Interviewer: A phenylalanine on the target sits amid framework and loop residues of this nanobody. The target is the molybdopterin synthase sulfur carrier subunit from Pseudomonadota.

Its sequence is: MVKILFFGDLVDTLGMASDEIELQPDVTDVERLLFVLSRRGEMWKKMLLGNPKLSVTVNKQFAEKSSAVKDGDEIALVGFAVA

The starting nanobody is: EVQLVESGGGLVQPGGSLRLSCAASGRTFGLIFMAWYRQAPGKGRELVAGIIARELPAYADSVKGRFTISRDNAKNTLYLQMNSLRPEDTAVYYCVAIDRSNSNFNWNREEYFDYWGQGTLVTVSS

What surrounds that ring?

Designer: That is target Phe62, met by binder Phe33, Leu47, Ala58 and Trp107. Nearby, the binder's loops cover target Phe7, Val78 and Phe80. Numbering is sequential along each chain, not an antibody scheme. All the structures and outcomes here are a model's predictions, plausible but unconfirmed by measurement.

Interviewer: The first design changes binder isoleucine 52 to methionine and phenylalanine 105 to leucine. Ile52 rests on target Val78, and Phe105 on target Lys53, Ser55 and Phe80. What happens?

Designer: Predicted affinity falls sharply, and the model cannot place the binder reliably. Either side chain's shape may matter, but the pair doesn't show which.

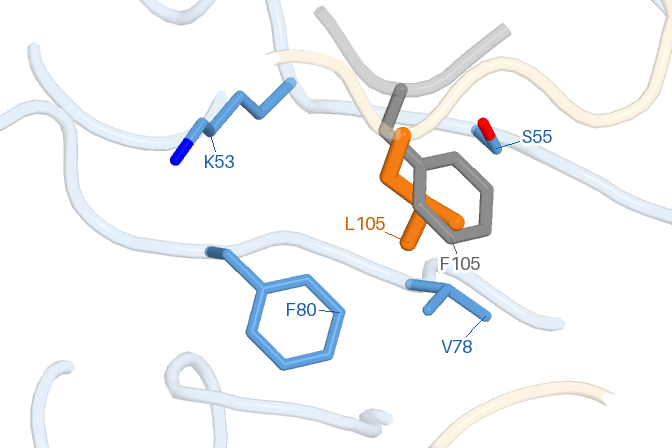
Binder phenylalanine 105 to leucine, with the old side chain gray, the new one orange, and target Lys53, Ser55, Val78 and Phe80 blue. Throughout, dashed lines are the polar contacts of just the one model drawn; a bond that most other predictions lack is treated as absent in the text.

Interviewer: What about proline 57 to alanine with phenylalanine 105 to tyrosine? Pro57 grazes target Lys60, and Phe105 sits as before.

Designer: That comes out behind in the prediction. Ala57 still grazes Lys60, but Tyr105 loses target Phe80 and only brushes Lys53 and Ser55. The added hydroxyl may keep the ring from seating.

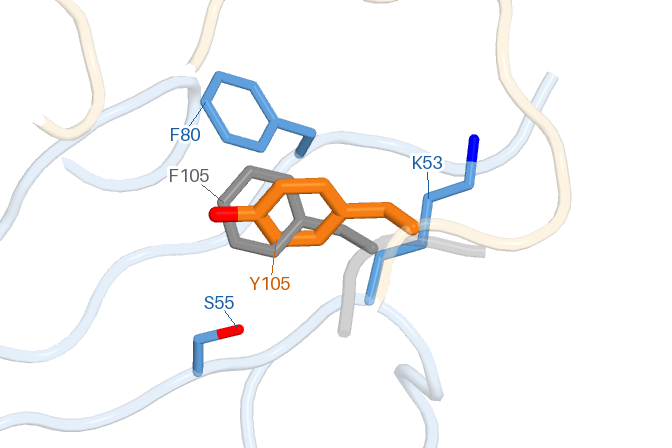
Binder phenylalanine 105 to tyrosine, beside target Lys53, Ser55 and Phe80.

Interviewer: And phenylalanine 33 to methionine with asparagine 104 to leucine? Phe33 in CDR1 meets target Phe62, while Asn104 in CDR3 skims target Pro52 and Lys53.

Designer: Predicted affinity rises, so this becomes the parent sequence, the base for further edits. Met33 keeps the Phe62 contact, Leu104 settles against Pro52, and binder Leu56 gains target Ala76. Extra nonpolar contact probably helps, though neither edit can take sole credit.

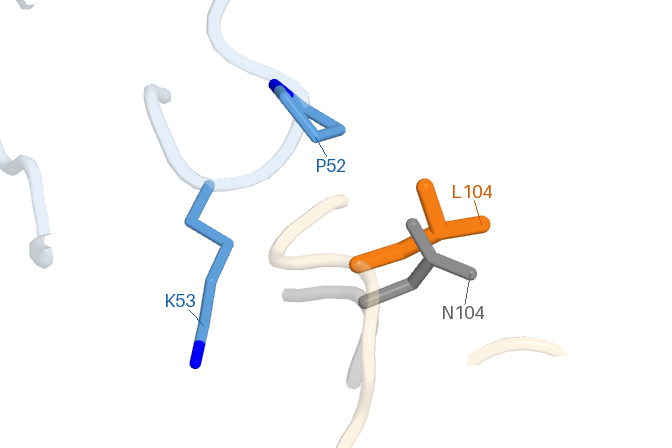
Binder asparagine 104 to leucine, beside target Pro52 and Lys53.

Interviewer: Next come leucine 104 to valine, at that Pro52 contact, and asparagine 108 to phenylalanine. Asn108 lightly touches target Ala63 and Glu64.

Designer: The pair is predicted to strengthen binding, and both edits are kept. Val104 only skims target Pro52 and Lys53, but Phe108 lies against Phe62, Ala63 and Glu64. The broad ring plausibly adds more than the shorter valine gives up.

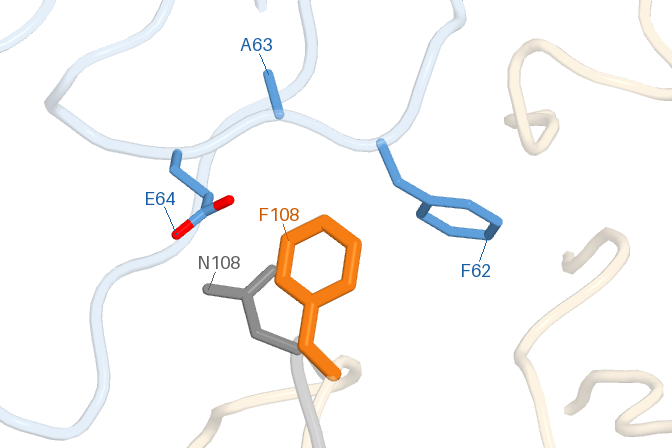
Binder asparagine 108 to phenylalanine, with target Phe62, Ala63 and Glu64.

Interviewer: How about alanine 53 to histidine and arginine 100 to leucine? Binder Ala53 brushes target Phe7 and Gly8. Arg100 has a salt bridge to target Asp9 and a backbone hydrogen bond to target Lys53.

Designer: By the model, this design is far less likely to bind, and it has no dependable pose. Leucine cannot form the salt bridge, and histidine may fit poorly, but both explanations are inferences.

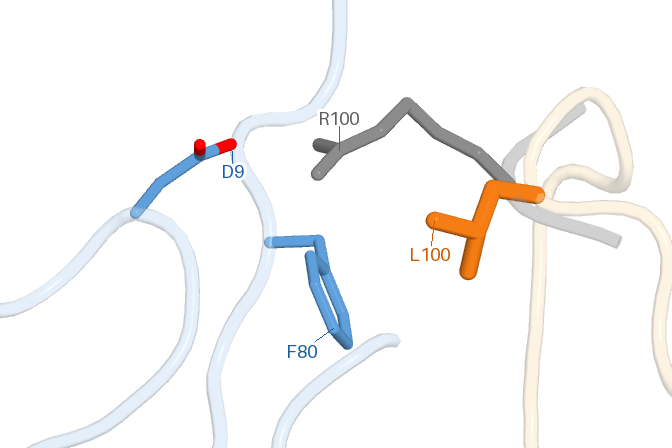
Binder arginine 100 to leucine, with target Asp9 and Phe80.

Interviewer: Take proline 57 to glutamate and serine 103 to proline. Pro57 just reaches target Lys60, and Ser103 just reaches target Pro52 and Lys53.

Designer: Predicted affinity is about level, and the parent sequence stays. The contacts remain faint, suggesting these positions have some tolerance. Glu57 forms no salt bridge with Lys60, despite their opposite charges.

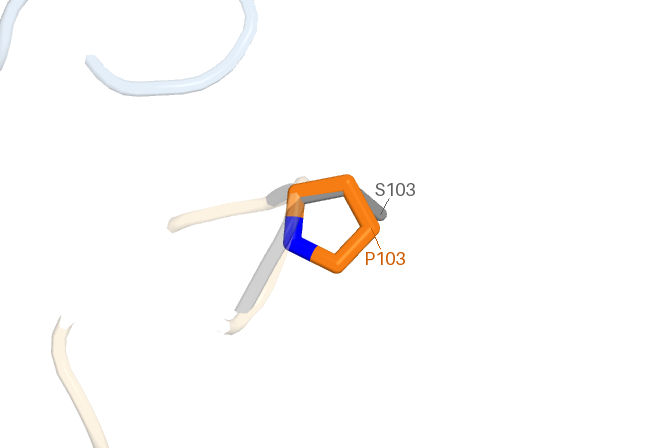
Binder serine 103 to proline, with no target residue close enough to draw.

Interviewer: What of alanine 58 to leucine with phenylalanine 105 to tyrosine? Ala58 sits against target Phe62. Phe105 now contacts target Lys53, Ser55, Val78 and Phe80, and its backbone hydrogen-bonds to Pro52 and Ser55.

Designer: It lands far behind in the prediction, without a trustworthy placement. Both designs with Tyr105 lose ground, and here leucine may also crowd Phe62.

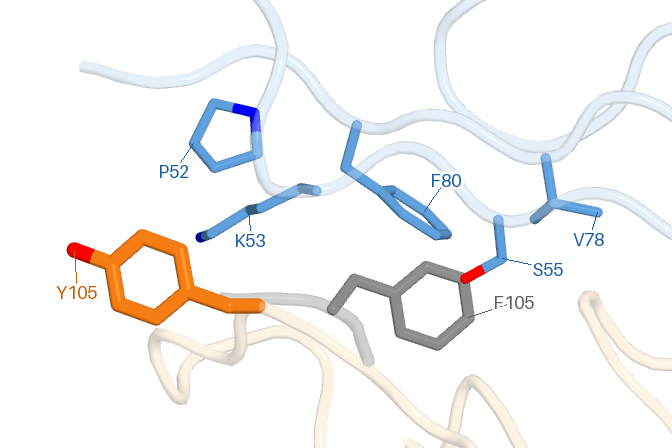
Binder phenylalanine 105 to tyrosine, among target Pro52, Lys53, Ser55, Val78 and Phe80.

Interviewer: Then arginine 100 to lysine and asparagine 102 to phenylalanine? Both old residues hydrogen-bond through their backbones to target Lys53, and Arg100 pairs with target Asp9.

Designer: Predicted affinity falls steeply. Phe102 keeps its bond and leans on Lys53, but Lys100 loses both its bond and the salt bridge. Binder Phe105 also slips from target Val78, and Phe108 from target Glu64. Positive charge alone may not replace arginine's reach, though the new ring could also shift the loop.

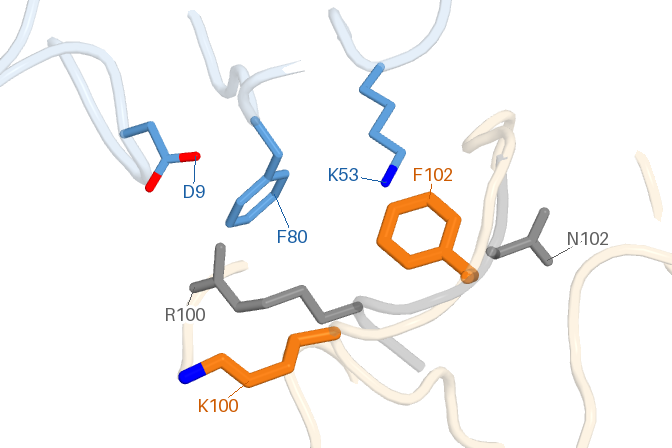
Binder arginine 100 to lysine and asparagine 102 to phenylalanine, with target Asp9, Lys53 and Phe80.

Interviewer: Consider alanine 53 to leucine and asparagine 102 to serine. Ala53 hardly reaches target Phe7 and Gly8, and Asn102 has that backbone bond.

Designer: This comes out ahead in the prediction and becomes the parent sequence. Leu53 spans target Phe7 and Phe80. Ser102 preserves the bond to target Lys53, although Arg100 loses its own. Leucine probably fills a hydrophobic gap that alanine leaves open.

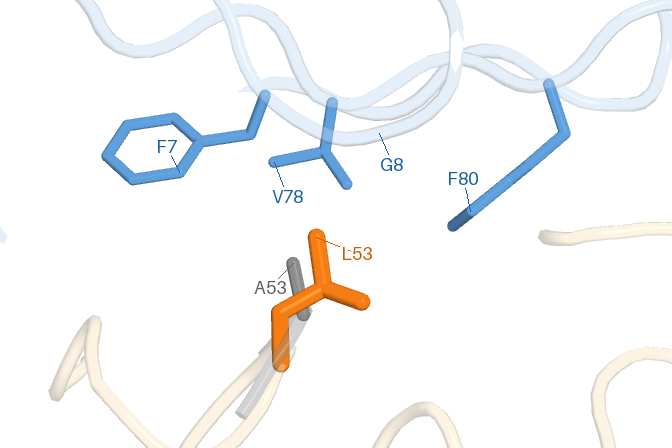
Binder alanine 53 to leucine, with target Phe7, Gly8, Val78 and Phe80.

Interviewer: What follows from tryptophan 107 to leucine and phenylalanine 108 to leucine? Trp107 covers target Ser55, Val56, Thr57 and Phe62, while Phe108 covers Phe62, Ala63 and Glu64.

Designer: They are predicted to weaken binding greatly. Leu107 retains only Ser55 and Phe62, and Leu108 only Glu64. Target Gln61 gains a hydrogen bond from binder Lys64 but loses contact with binder Asp61. Leucines seem too small to cover these strands as the rings do.

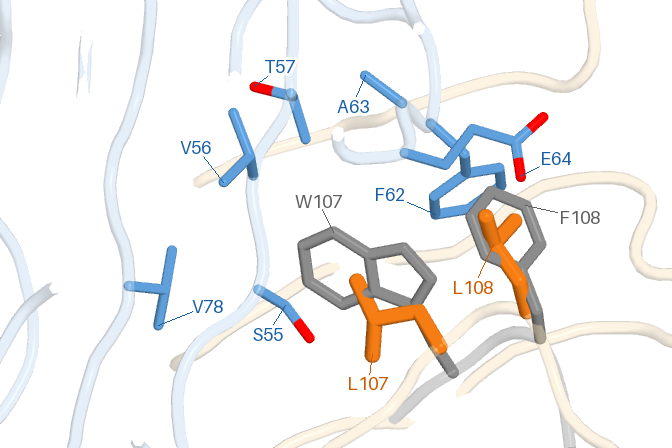
Binder tryptophan 107 to leucine and phenylalanine 108 to leucine, with target residues including Ser55, Thr57, Phe62 and Glu64.

Interviewer: And tyrosine 59 to leucine with serine 103 to aspartate? Tyr59 makes backbone-to-backbone hydrogen bonds with target Lys60 and Phe62, and Ser103 grazes target Lys53.

Designer: There is a large fall in predicted affinity, although those contacts persist. Binder Trp107 shifts, trading its packing against target Ser55 and Thr57 for Leu34, Ala63 and a backbone bond to Ser55. Binder Asp61 leaves target Gln61. The contacts at the edited positions don't explain this result.

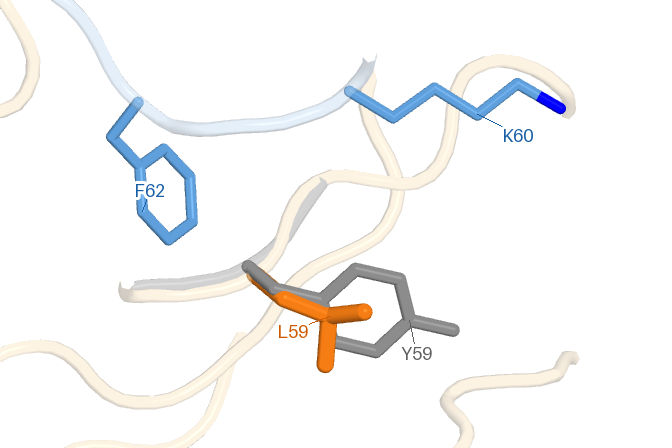
Binder tyrosine 59 to leucine, beside target Lys60 and Phe62.

Interviewer: What about arginine 54 to glycine and proline 57 to threonine? Arg54 has no lasting target contact, while Pro57 now rests on target Lys60.

Designer: The model makes this design less likely to bind. Gly54 finds no partner either, and Thr57 only brushes Lys60. Adding glycine while removing proline may loosen CDR2.

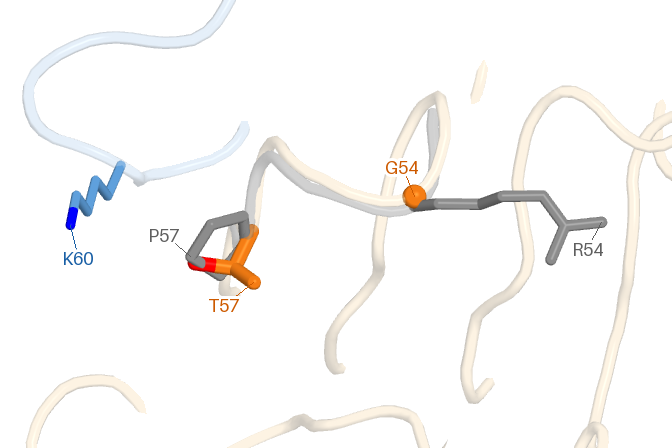
Binder proline 57 to threonine and arginine 54 to glycine, with target Lys60.

Interviewer: Suppose proline 57 to glutamine, at that same contact, accompanies phenylalanine 105 to asparagine. Phe105 still lies among target Lys53, Ser55, Val78 and Phe80.

Designer: That trails far behind in the prediction. Gln57 skims Lys60, and Asn105 rests only on target Pro52. Binder Ser102 loses its bond to target Lys53, and Phe108 loses target Ala63. A small amide probably cannot replace a ring against valine and phenylalanine.

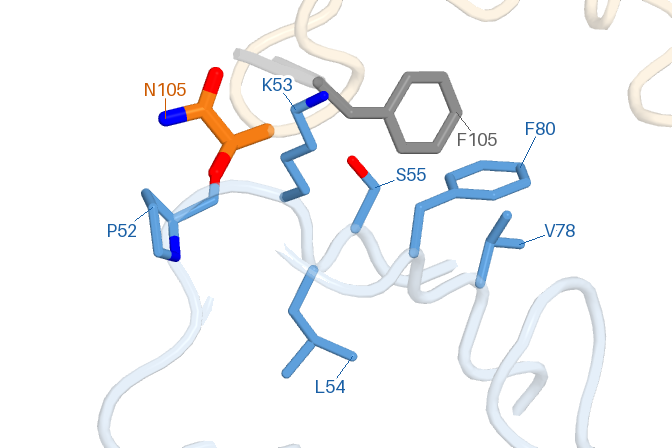
Binder phenylalanine 105 to asparagine, with target Pro52 through Ser55, Val78 and Phe80.

Interviewer: How do glycine 50 to isoleucine and phenylalanine 108 to isoleucine fare? Gly50 is at the edge of target Phe62, which Phe108 contacts along with Ala63 and Glu64.

Designer: Binding is predicted to weaken severely, and no convincing pose emerges. Ile50 may intrude on Phe62 just as the other edit removes a neighboring ring.

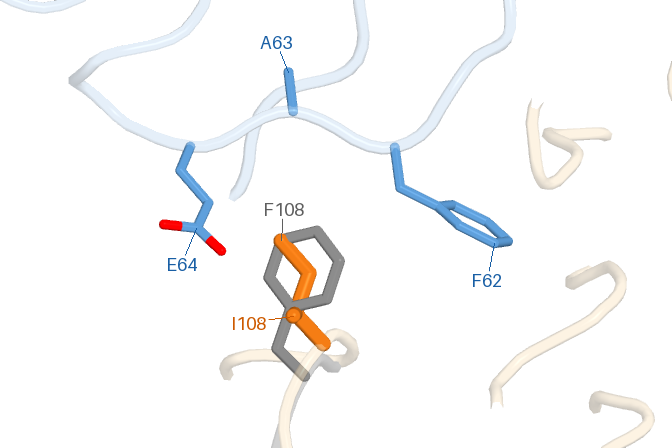
Binder phenylalanine 108 to isoleucine, with target Phe62, Ala63 and Glu64.

Interviewer: And leucine 53 to alanine with phenylalanine 108 to glycine? Leu53 bridges target Phe7 and Phe80, and Phe108 lies along target Phe62 through Glu64.

Designer: Predicted affinity falls. Ala53 only grazes target Phe7, Gly8 and Val78, and Gly108 holds no contact, although binder Trp107 gains a hydrogen bond to target Ala63's backbone. This fits the larger side chains being useful, without separating their contributions.

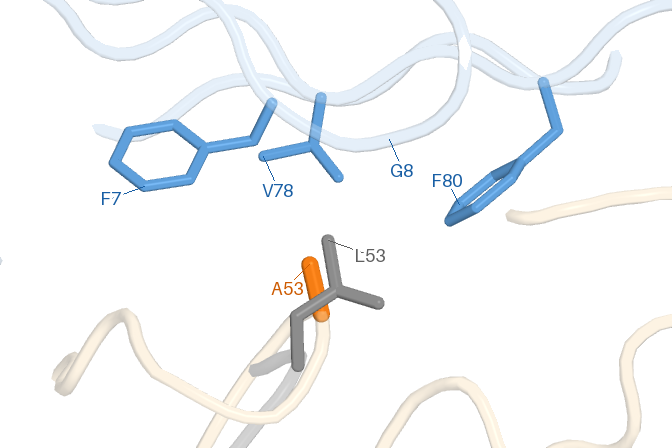
Binder leucine 53 to alanine, with target Phe7, Gly8, Val78 and Phe80.

Interviewer: What about serine 102 to tryptophan and phenylalanine 105 to glutamine? Ser102's backbone bonds to target Lys53. Phe105 has its ring contacts and its backbone bonds to target Pro52 and Ser55.

Designer: The design is much less likely to bind, by the model. Trp102 has no stable contact, and Gln105 merely skims target Pro52 through Ser55. Losing the ring and those bonds probably unseats this stretch of CDR3.

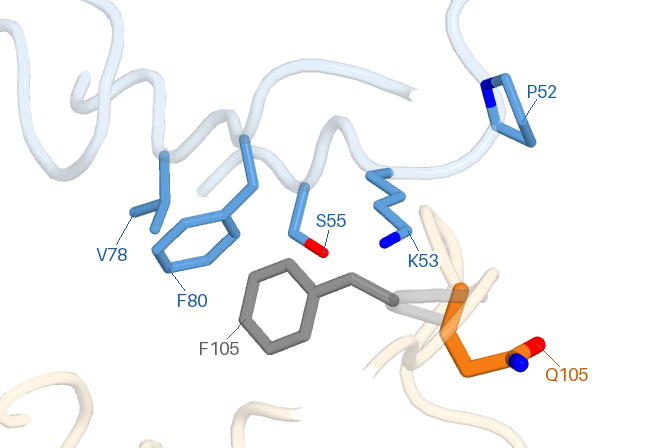
Binder phenylalanine 105 to glutamine, with target Pro52, Lys53, Ser55, Val78 and Phe80.

Interviewer: Which design leads overall?

Designer: The one carrying phenylalanine 33 to methionine, alanine 53 to leucine, asparagine 102 to serine, asparagine 104 to valine and asparagine 108 to phenylalanine. It comes out far ahead of the start in the prediction, with a confidently modelled interface.

Its sequence is: EVQLVESGGGLVQPGGSLRLSCAASGRTFGLIMMAWYRQAPGKGRELVAGIILRELPAYADSVKGRFTISRDNAKNTLYLQMNSLRPEDTAVYYCVAIDRSSSVFNWFREEYFDYWGQGTLVTVSS

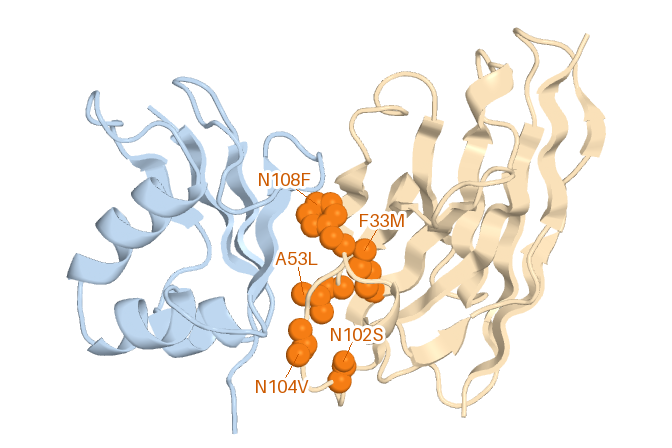
The final complex, with the target pale blue, the binder pale orange and side chains that differ from the start as orange spheres.

Interviewer: So what does this target want from a binder?

Designer: The predictions favor close hydrophobic cover for its phenylalanines. Around target Phe62, that means aromatic Trp107 and Phe108 on the binder, nonpolar Met33 and Leu47, and small residues at 50 and 58. Across target Phe7, Val78 and Phe80, it means binder Phe105 with aliphatic Ile32, Ile52, Leu53 and Leu56. Backbone hydrogen bonds from binder Tyr59, Ser102 and Phe105 complete the fit.

Because the edits come in pairs, each preference is an inference. Still, every design replacing Phe105 falls behind, whether with leucine, tyrosine or an amide. The predictions also favor keeping binder Tyr59 and Arg100, and they argue against shrinking the CDR3 rings, adding bulk at 50 or 58, or making CDR2 more flexible.